Interviewer: The target is a co-chaperone DjlA N-terminal domain-containing protein from Gammaproteobacteria.

Target sequence: MSIASLSGILKIFSGSEPSAEEQAQLAKEVMLMTLARATASDTNIKDIEIEKVREVLLARTGDDFSSSEIRVAANSELYEKAPLDKYLSTSAKQMSSADRVSIAQALAEVIQADGRVSNPEINFFNACVSALGITAAELMGLNGES

Starting minibinder: SELEKIEKEIEKFFKEAIIILEELEKNSEGLSGKIKEIIKKLQSIFVILFFRFKKLVRKIREEEQ

The predicted pose of the binder on its target:
Amino acid sequence: MSIASLSGILKIFSGSEPSAEEQAQLAKEVMLMTLARATASDTNIKDIEIEKVREVLLARTGDDFSSSEIRVAANSELYEKAPLDKYLSTSAKQMSSADRVSIAQALAEVIQADGRVSNPEINFFNACVSALGITAAELMGLNGES
Amino acid sequence: SELEKIEKEIEKFFKEAIIILEELEKNSEGLSGKIKEIIKKLQSIFVILFFRFKKLVRKIREEEQ
């Protein structure tokens, strides 16, 4: 299946409740956008390789996104109208806790790929997790509400 | 198994640490915004290390088999 459009995201902005299939497509699109954004030059995150992003996306979504698709997603005009944090927080309302955790885990895999975790990577991870509305306890499986 | 026992003890450590860090964040009212940012970064560091720990355990199990 081609991910040529952001149809799941557009349905969120229309206010329609997505089907299970649409929720799965949304989670895939949000994971693509989040990981691709980590590769953008304006994040100050060095040494995130697009090939690692492709690898993680294939493992977690089953789709092999090309390097060009990831670069397009990283520079999407969507961010100009809805910054990444607003895009994530809006999308989170339509995703399960499990899907939101999976996105955070995928991001952690990408930023840890070189065996180091830099301050900009931590800042980006924290911003994404906060926007997705996930607590550190939830990421660790504590099911805590705080 | 011994690996499984050690894994559970270390998981408990991570979970207890994150609870303390969340209480620290909750009680950080009146502290500077920079200190609150540092607390949230520590939470994120612990989460990332926890994910790395779980990955390492999985790798060890695969290599022992």

Designer: All structures and binding effects here are computed predictions, not experimental measurements.

Interviewer: The first step mutates the binder with Val47Tyr and Ile48Glu. Val47 rests against target Phe125, Ala136, Leu139 and Met140, and Ile48 against target Gln112, Val117 and Phe125.

Designer: Predicted binding is much weaker, with no reliable placement of the binder. Extra bulk and charge probably suit this greasy surface poorly. The starting design remains the template, the best so far.

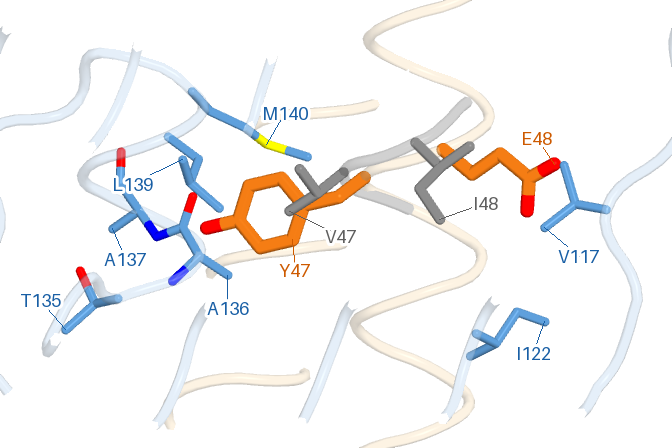
Val47Tyr and Ile48Glu overlaid on the earlier pose near target Val117, Leu139 and Met140, with old side chains gray, new ones orange and target residues blue. These views use one predicted model apiece and draw its polar contacts as dashes; a bond that most other predictions lack is treated as absent in the text.

Interviewer: What about Lys41Tyr with Arg52Glu? Lys41 touches target Ile122 and hydrogen-bonds to Asn123; Arg52 touches target Gly115 and hydrogen-bonds to Gln112.

Designer: It ranks about the same, so the template stays. Tyr41 contacts target Ile122 and Asn123 and hydrogen-bonds to Asn119, while Glu52 only grazes Gln112. Gains and losses may cancel.

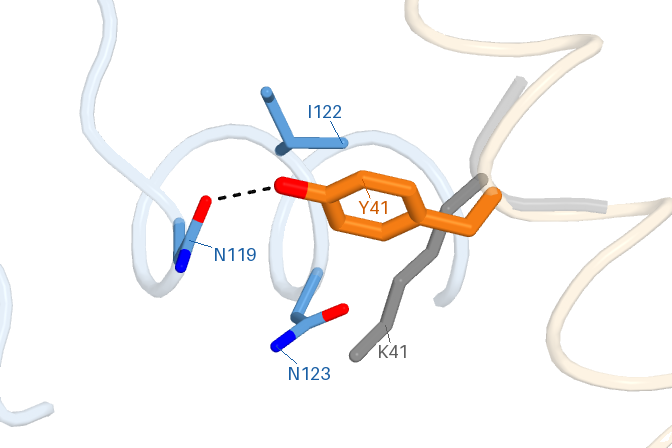
Lys41Tyr beside target Asn119, Ile122 and Asn123.

Interviewer: Next come Lys40Pro and Phe50Leu. Lys40 brushes target Asn126, and Phe50 lies against target Met140.

Designer: This ranks far worse and yields no dependable pose. Proline may disrupt the binder's second helix, and leucine may cover the methionine less well than an aromatic ring.

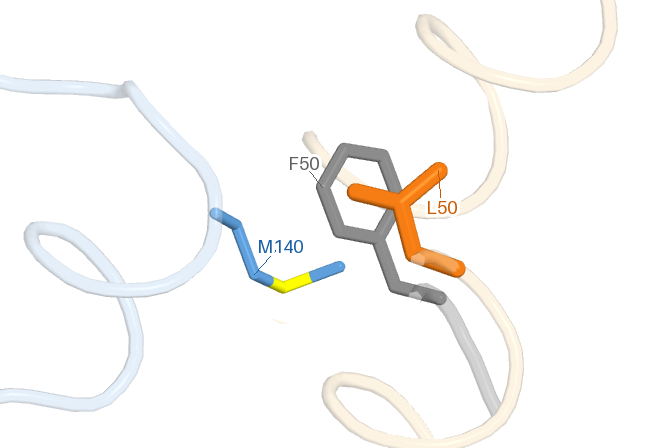
Phe50Leu beside target Met140.

Interviewer: And Lys15Arg, Ser44Gly, Phe46Pro and Phe51Leu? On the target, Lys15 touches Leu142, Ser44 touches Phe125 and hydrogen-bonds to Asn126, Phe46 grazes Met140, and Phe51 meets Gln105, Ala108 and Leu139.

Designer: Predicted affinity decreases, and the pose is uncertain. Glycine and proline both tend to destabilize helices, though no single mutation can be blamed.

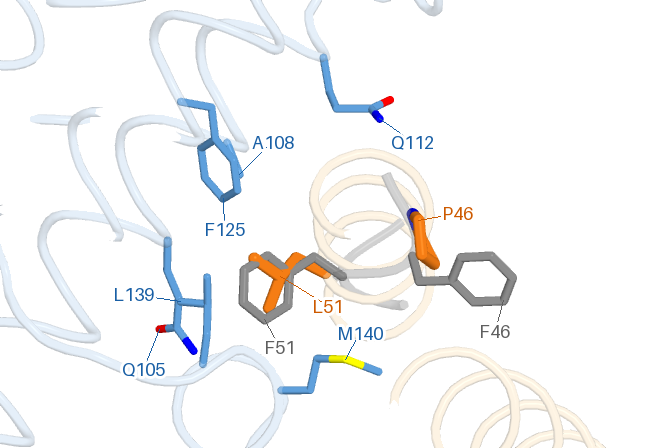
Phe51Leu and Phe46Pro near target Gln105, Ala108, Leu139 and Met140.

Interviewer: Now Glu22Met and Ser44Met. Glu22 hydrogen-bonds to the backbone of target Ala137, and Ser44 still sits by target Phe125 and Asn126.

Designer: Predicted binding is stronger, and both enter the template. Met22 leans on target Ala137, while Met44 spans Phe125, Asn126, Val129, Ala136 and Leu139. Binder Lys55 also gains a salt bridge to target Glu109. The added nonpolar burial plausibly outweighs the lost hydrogen bonds.

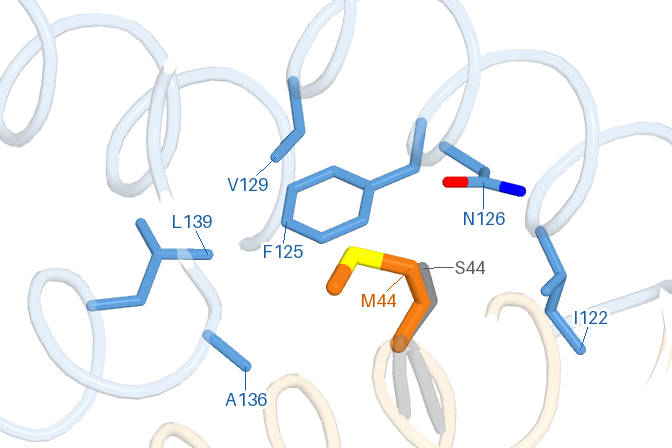
Ser44Met among target Phe125, Asn126, Val129, Ala136 and Leu139.

Interviewer: How do Lys15Ile, Lys41Asp, Val47Trp and Phe51Met fare? On the target, Lys15 touches Leu142, Lys41 touches Ile122, Val47 occupies the patch around Phe125, and Phe51 meets Gln105, Ala108 and Leu139.

Designer: They rank far worse, without a trustworthy pose. Tryptophan may overfill the valine's space, but the other mutations could contribute.

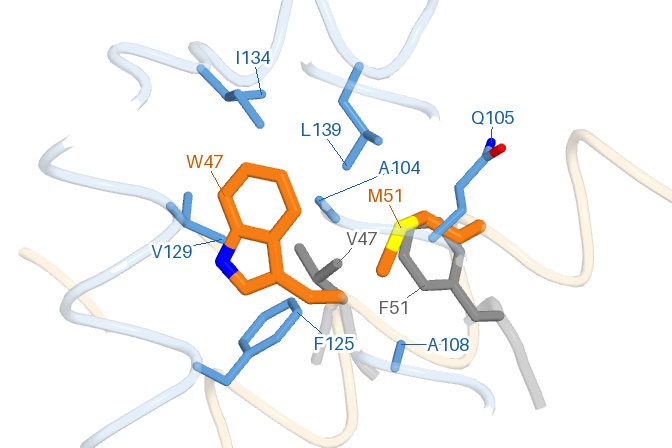
Val47Trp and Phe51Met near target Gln105, Ala108, Phe125 and Leu139.

Interviewer: Take Phe50Leu with Lys55Arg. Phe50 covers target Met140; Lys55 pairs with target Glu109 and lies near the like-charged target Lys52.

Designer: Predicted affinity decreases sharply, and no pose is convincing. Arginine preserves the charge, so suspicion falls on Phe50Leu, shared with an earlier loss.

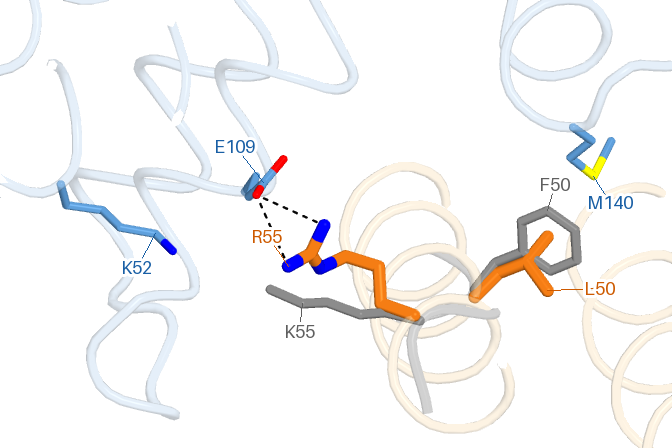
Lys55Arg and Phe50Leu near target Lys52, Glu109 and Met140.

Interviewer: What does Ile18Val do alone? Ile18 contacts target Ala136 and Met140.

Designer: It ranks better and becomes the template. Val18 keeps target Met140, and binder Ile48 gains a hydrogen bond to target Gln112 involving backbone. However, binder Phe14 loosens from target Met140, and binder positions 18, 44 and 47 lose target Ala136. The smaller side chain may let the helices resettle, but the contacts don't clearly explain the gain.

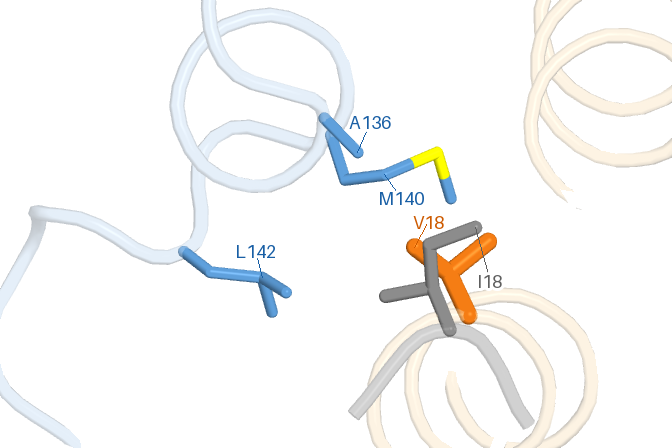
Ile18Val beside target Ala136, Met140 and Leu142.

Interviewer: Then Val18Ile with Phe50Asn, where both old residues touch target Met140?

Designer: Predicted binding is much weaker, with no settled pose. The previous template held its pose with Ile18 and differs from this variant only at position 50, which implicates Phe50Asn. A small polar amide is probably a poor cover for methionine.

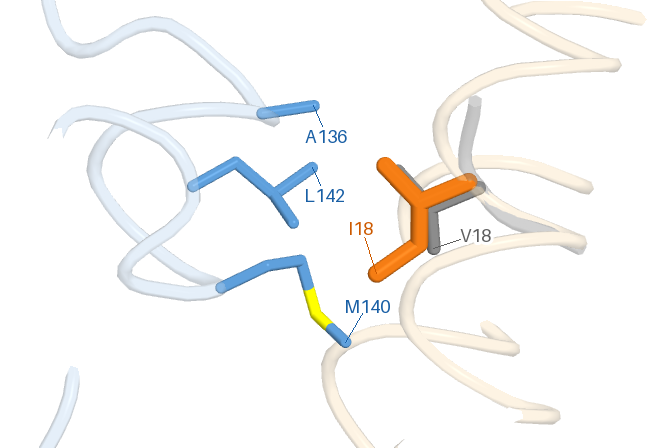
Val18Ile overlaid on the earlier pose near target Ala136, Met140 and Leu142.

Interviewer: Consider Glu4Asp, Phe14Leu, Ile48Leu and Glu63Ala. Neither glutamate steadily contacts the target. Phe14 skims target Met140, and Ile48 touches target Phe125 and Gln112, keeping that hydrogen bond.

Designer: Predicted affinity increases, and all are carried forward. Leu48 retains those contacts and adds target Ala108 and Ile111, while binder Met44 and Val47 regain target Ala136. Leu14 still only skims, and Asp4 and Ala63 make no lasting contact. Leucine's shape may fit better at 48, though this step doesn't isolate it.

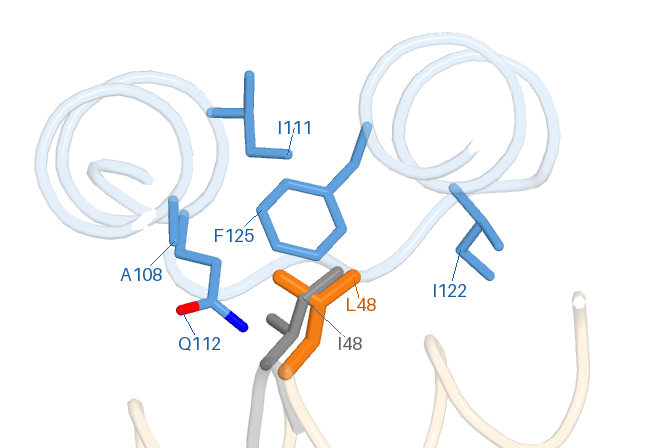
Ile48Leu among target Ala108, Ile111, Gln112 and Phe125.

Interviewer: What of Ile19Leu and Arg52Gln? Ile19 touches target Leu142, and Arg52 now touches target Gly115 and hydrogen-bonds to its backbone.

Designer: The pair ranks better and joins the template. Leu19 keeps target Leu142, Gln52 rests on target Gln112, and binder Lys55 is no longer close to target Lys52. Reduced charge repulsion might help, but either mutation could be responsible.

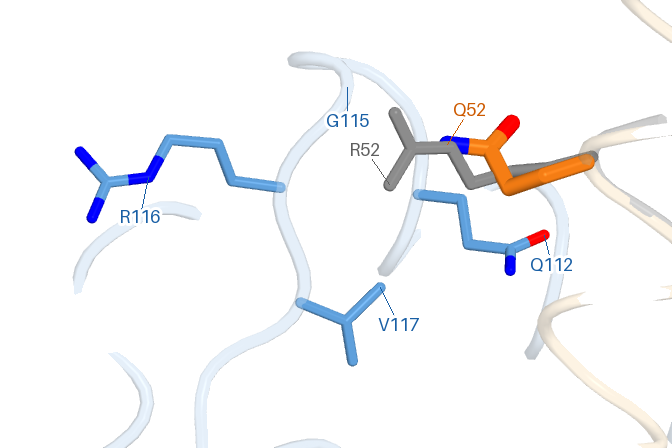
Arg52Gln near target Gln112, Gly115, Arg116 and Val117.

Interviewer: Next are Val18Ala and Val47Phe. Both valines now contact target Ala136 and Met140, and Val47 also meets target Phe125 and Leu139.

Designer: Predicted affinity decreases greatly. Both new residues lose target Ala136 while keeping their other partners. Binder Met44 loses it too, and binder Phe51 loses target Leu139. The ring may wedge the surfaces apart, while alanine may leave a gap.

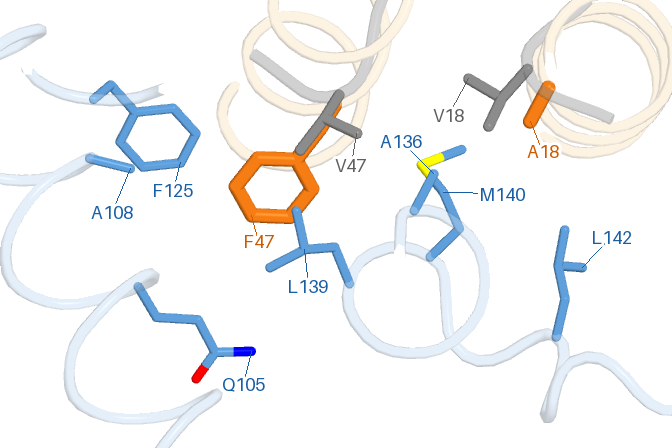
Val47Phe and Val18Ala near target Phe125, Ala136, Leu139 and Met140.

Interviewer: And Val18Tyr, Met22Tyr, Val47Asp and Lys55Val? The valines sit as before, Met22 touches target Ala136 and Ala137, and Lys55 grazes target Gln112 and Ala113.

Designer: That ranks far worse, and the binder finds no clear placement. Burying aspartate is probably costly, and the tyrosines may crowd the surface.

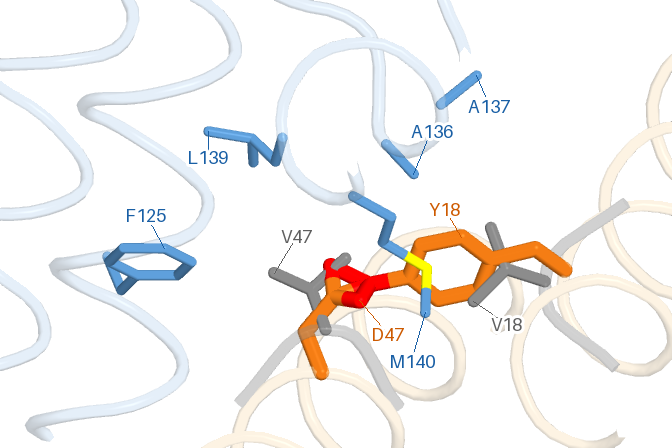
Val47Asp and Val18Tyr overlaid on the earlier pose near target Phe125, Ala136, Leu139 and Met140.

Interviewer: How about Phe46Met and Leu48Ala? Phe46 brushes target Met140, while Leu48 nestles among target Ala108, Ile111, Gln112 and Phe125.

Designer: Predicted binding is far weaker, with no credible pose. Alanine likely leaves the leucine's pocket unfilled, though Phe46Met may also matter.

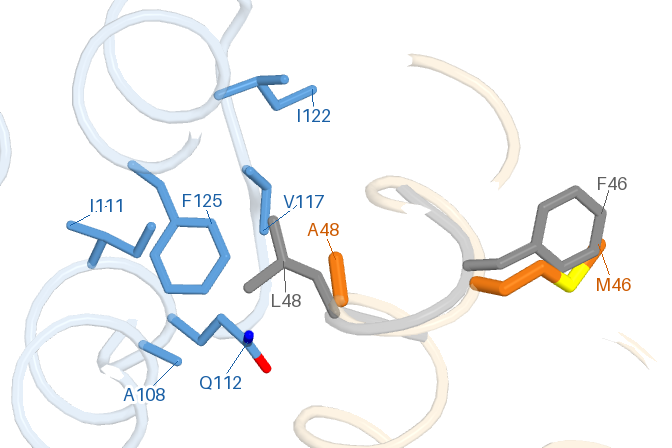
Leu48Ala and Phe46Met, with target Ala108, Ile111, Gln112 and Phe125.

Interviewer: Suppose Leu48Met comes alone, in that same pocket.

Designer: It ranks worse. Met48 keeps the leucine's contacts and adds target Val117, so touching more isn't enough. Its flexible, unbranched chain may fit less snugly.

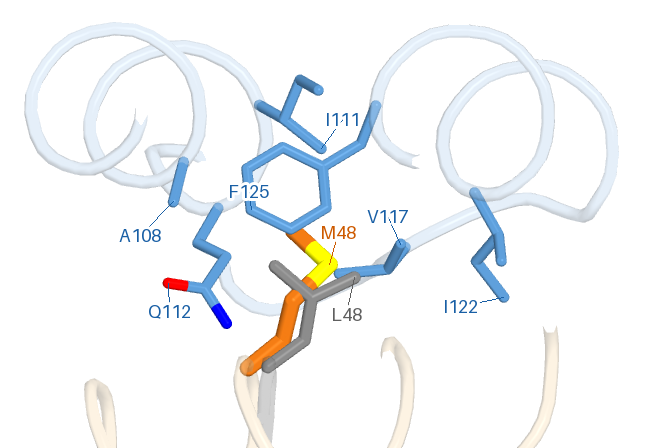
Leu48Met among target Ala108, Ile111, Gln112, Val117 and Phe125.

Interviewer: And Leu19Ala with Leu48Phe? Leu19 lies against target Leu142, and Leu48 sits in its pocket.

Designer: Here predicted affinity decreases steeply. Ala19 has no steady target contact. Phe48 keeps the pocket contacts and reaches target Val117, but binder Val47 loses target Phe125. Crowding by the ring and lost contact at 19 could both contribute.

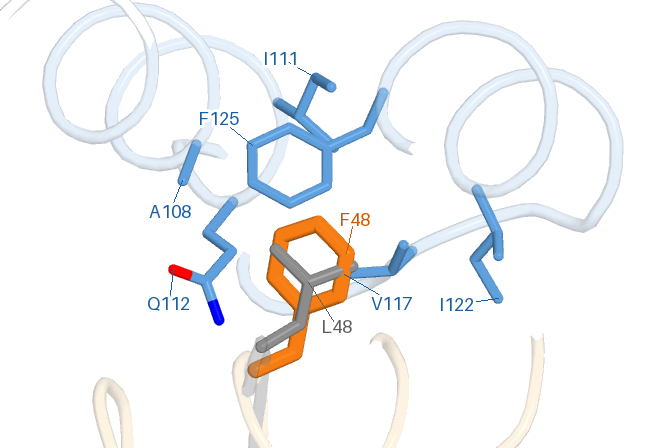
Leu48Phe among target Ala108, Ile111, Gln112, Val117 and Phe125.

Interviewer: What happens with Lys41His and Ile45Thr? Both old residues touch target Ile122, and Lys41 now hydrogen-bonds to target Asn119 and Asn123.

Designer: Predicted binding is weaker. His41 keeps target Ile122 and Asn123 but loses Asn119, and Thr45 scarcely reaches Ile122. The shorter side chains probably grip this edge less well.

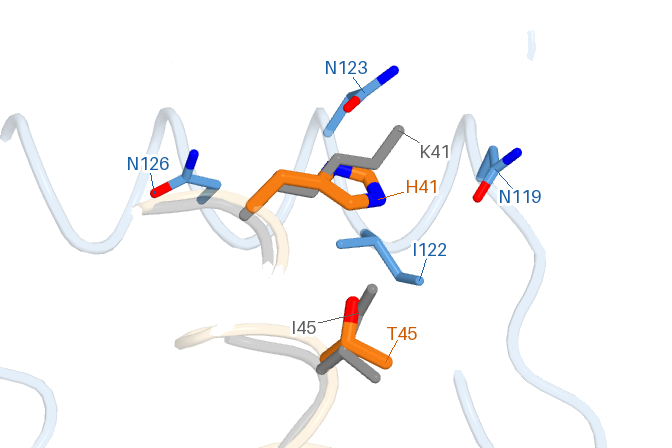
Lys41His and Ile45Thr near target Asn119, Ile122 and Asn123.

Interviewer: Which design is best overall?

Designer: The template completed by Ile19Leu and Arg52Gln. It also carries Glu4Asp, Phe14Leu, Ile18Val, Glu22Met, Ser44Met, Ile48Leu and Glu63Ala, and it ranks far better than the start, with a confidently predicted interface.

Final sequence: SELDKIEKEIEKFLKEAVLILMELEKNSEGLSGKIKEIIKKLQMIFVLLFFQFKKLVRKIREAEQ

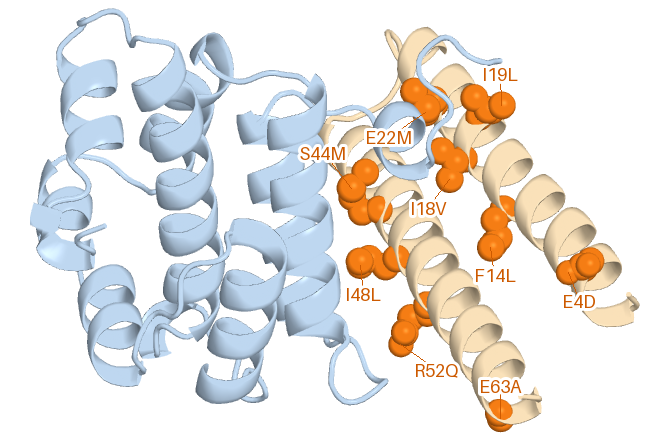
The final complex, with the target pale blue, the binder pale orange and side chains that differ from the start as orange spheres.

Interviewer: So what does this target want from a binder?

Designer: The predictions favor closely fitted nonpolar side chains along the binder's second helix: methionine at 44 and compact valine at 47 against target Phe125, Ala136 and Leu139, leucine at 48 by target Ala108 and Ile111, and phenylalanines at 50 and 51 on target Met140 and Leu139, respectively. From the first helix, binder Lys15, Val18, Leu19 and Met22 cover the target's stretch from Ala136 to Leu142. At the edges, binder Lys41 bonds to target Asn119 and Asn123, binder Ile45 covers target Ile122, and neutral binder Gln52 meets target Gln112.

They disfavor bulk or charge at binder position 47, departing from leucine at 48, giving up the ring at 50, and proline within the second helix. Most of these preferences come from combined mutations; the clearest individual evidence supports Val18, Leu48 over methionine, and Phe50 over asparagine.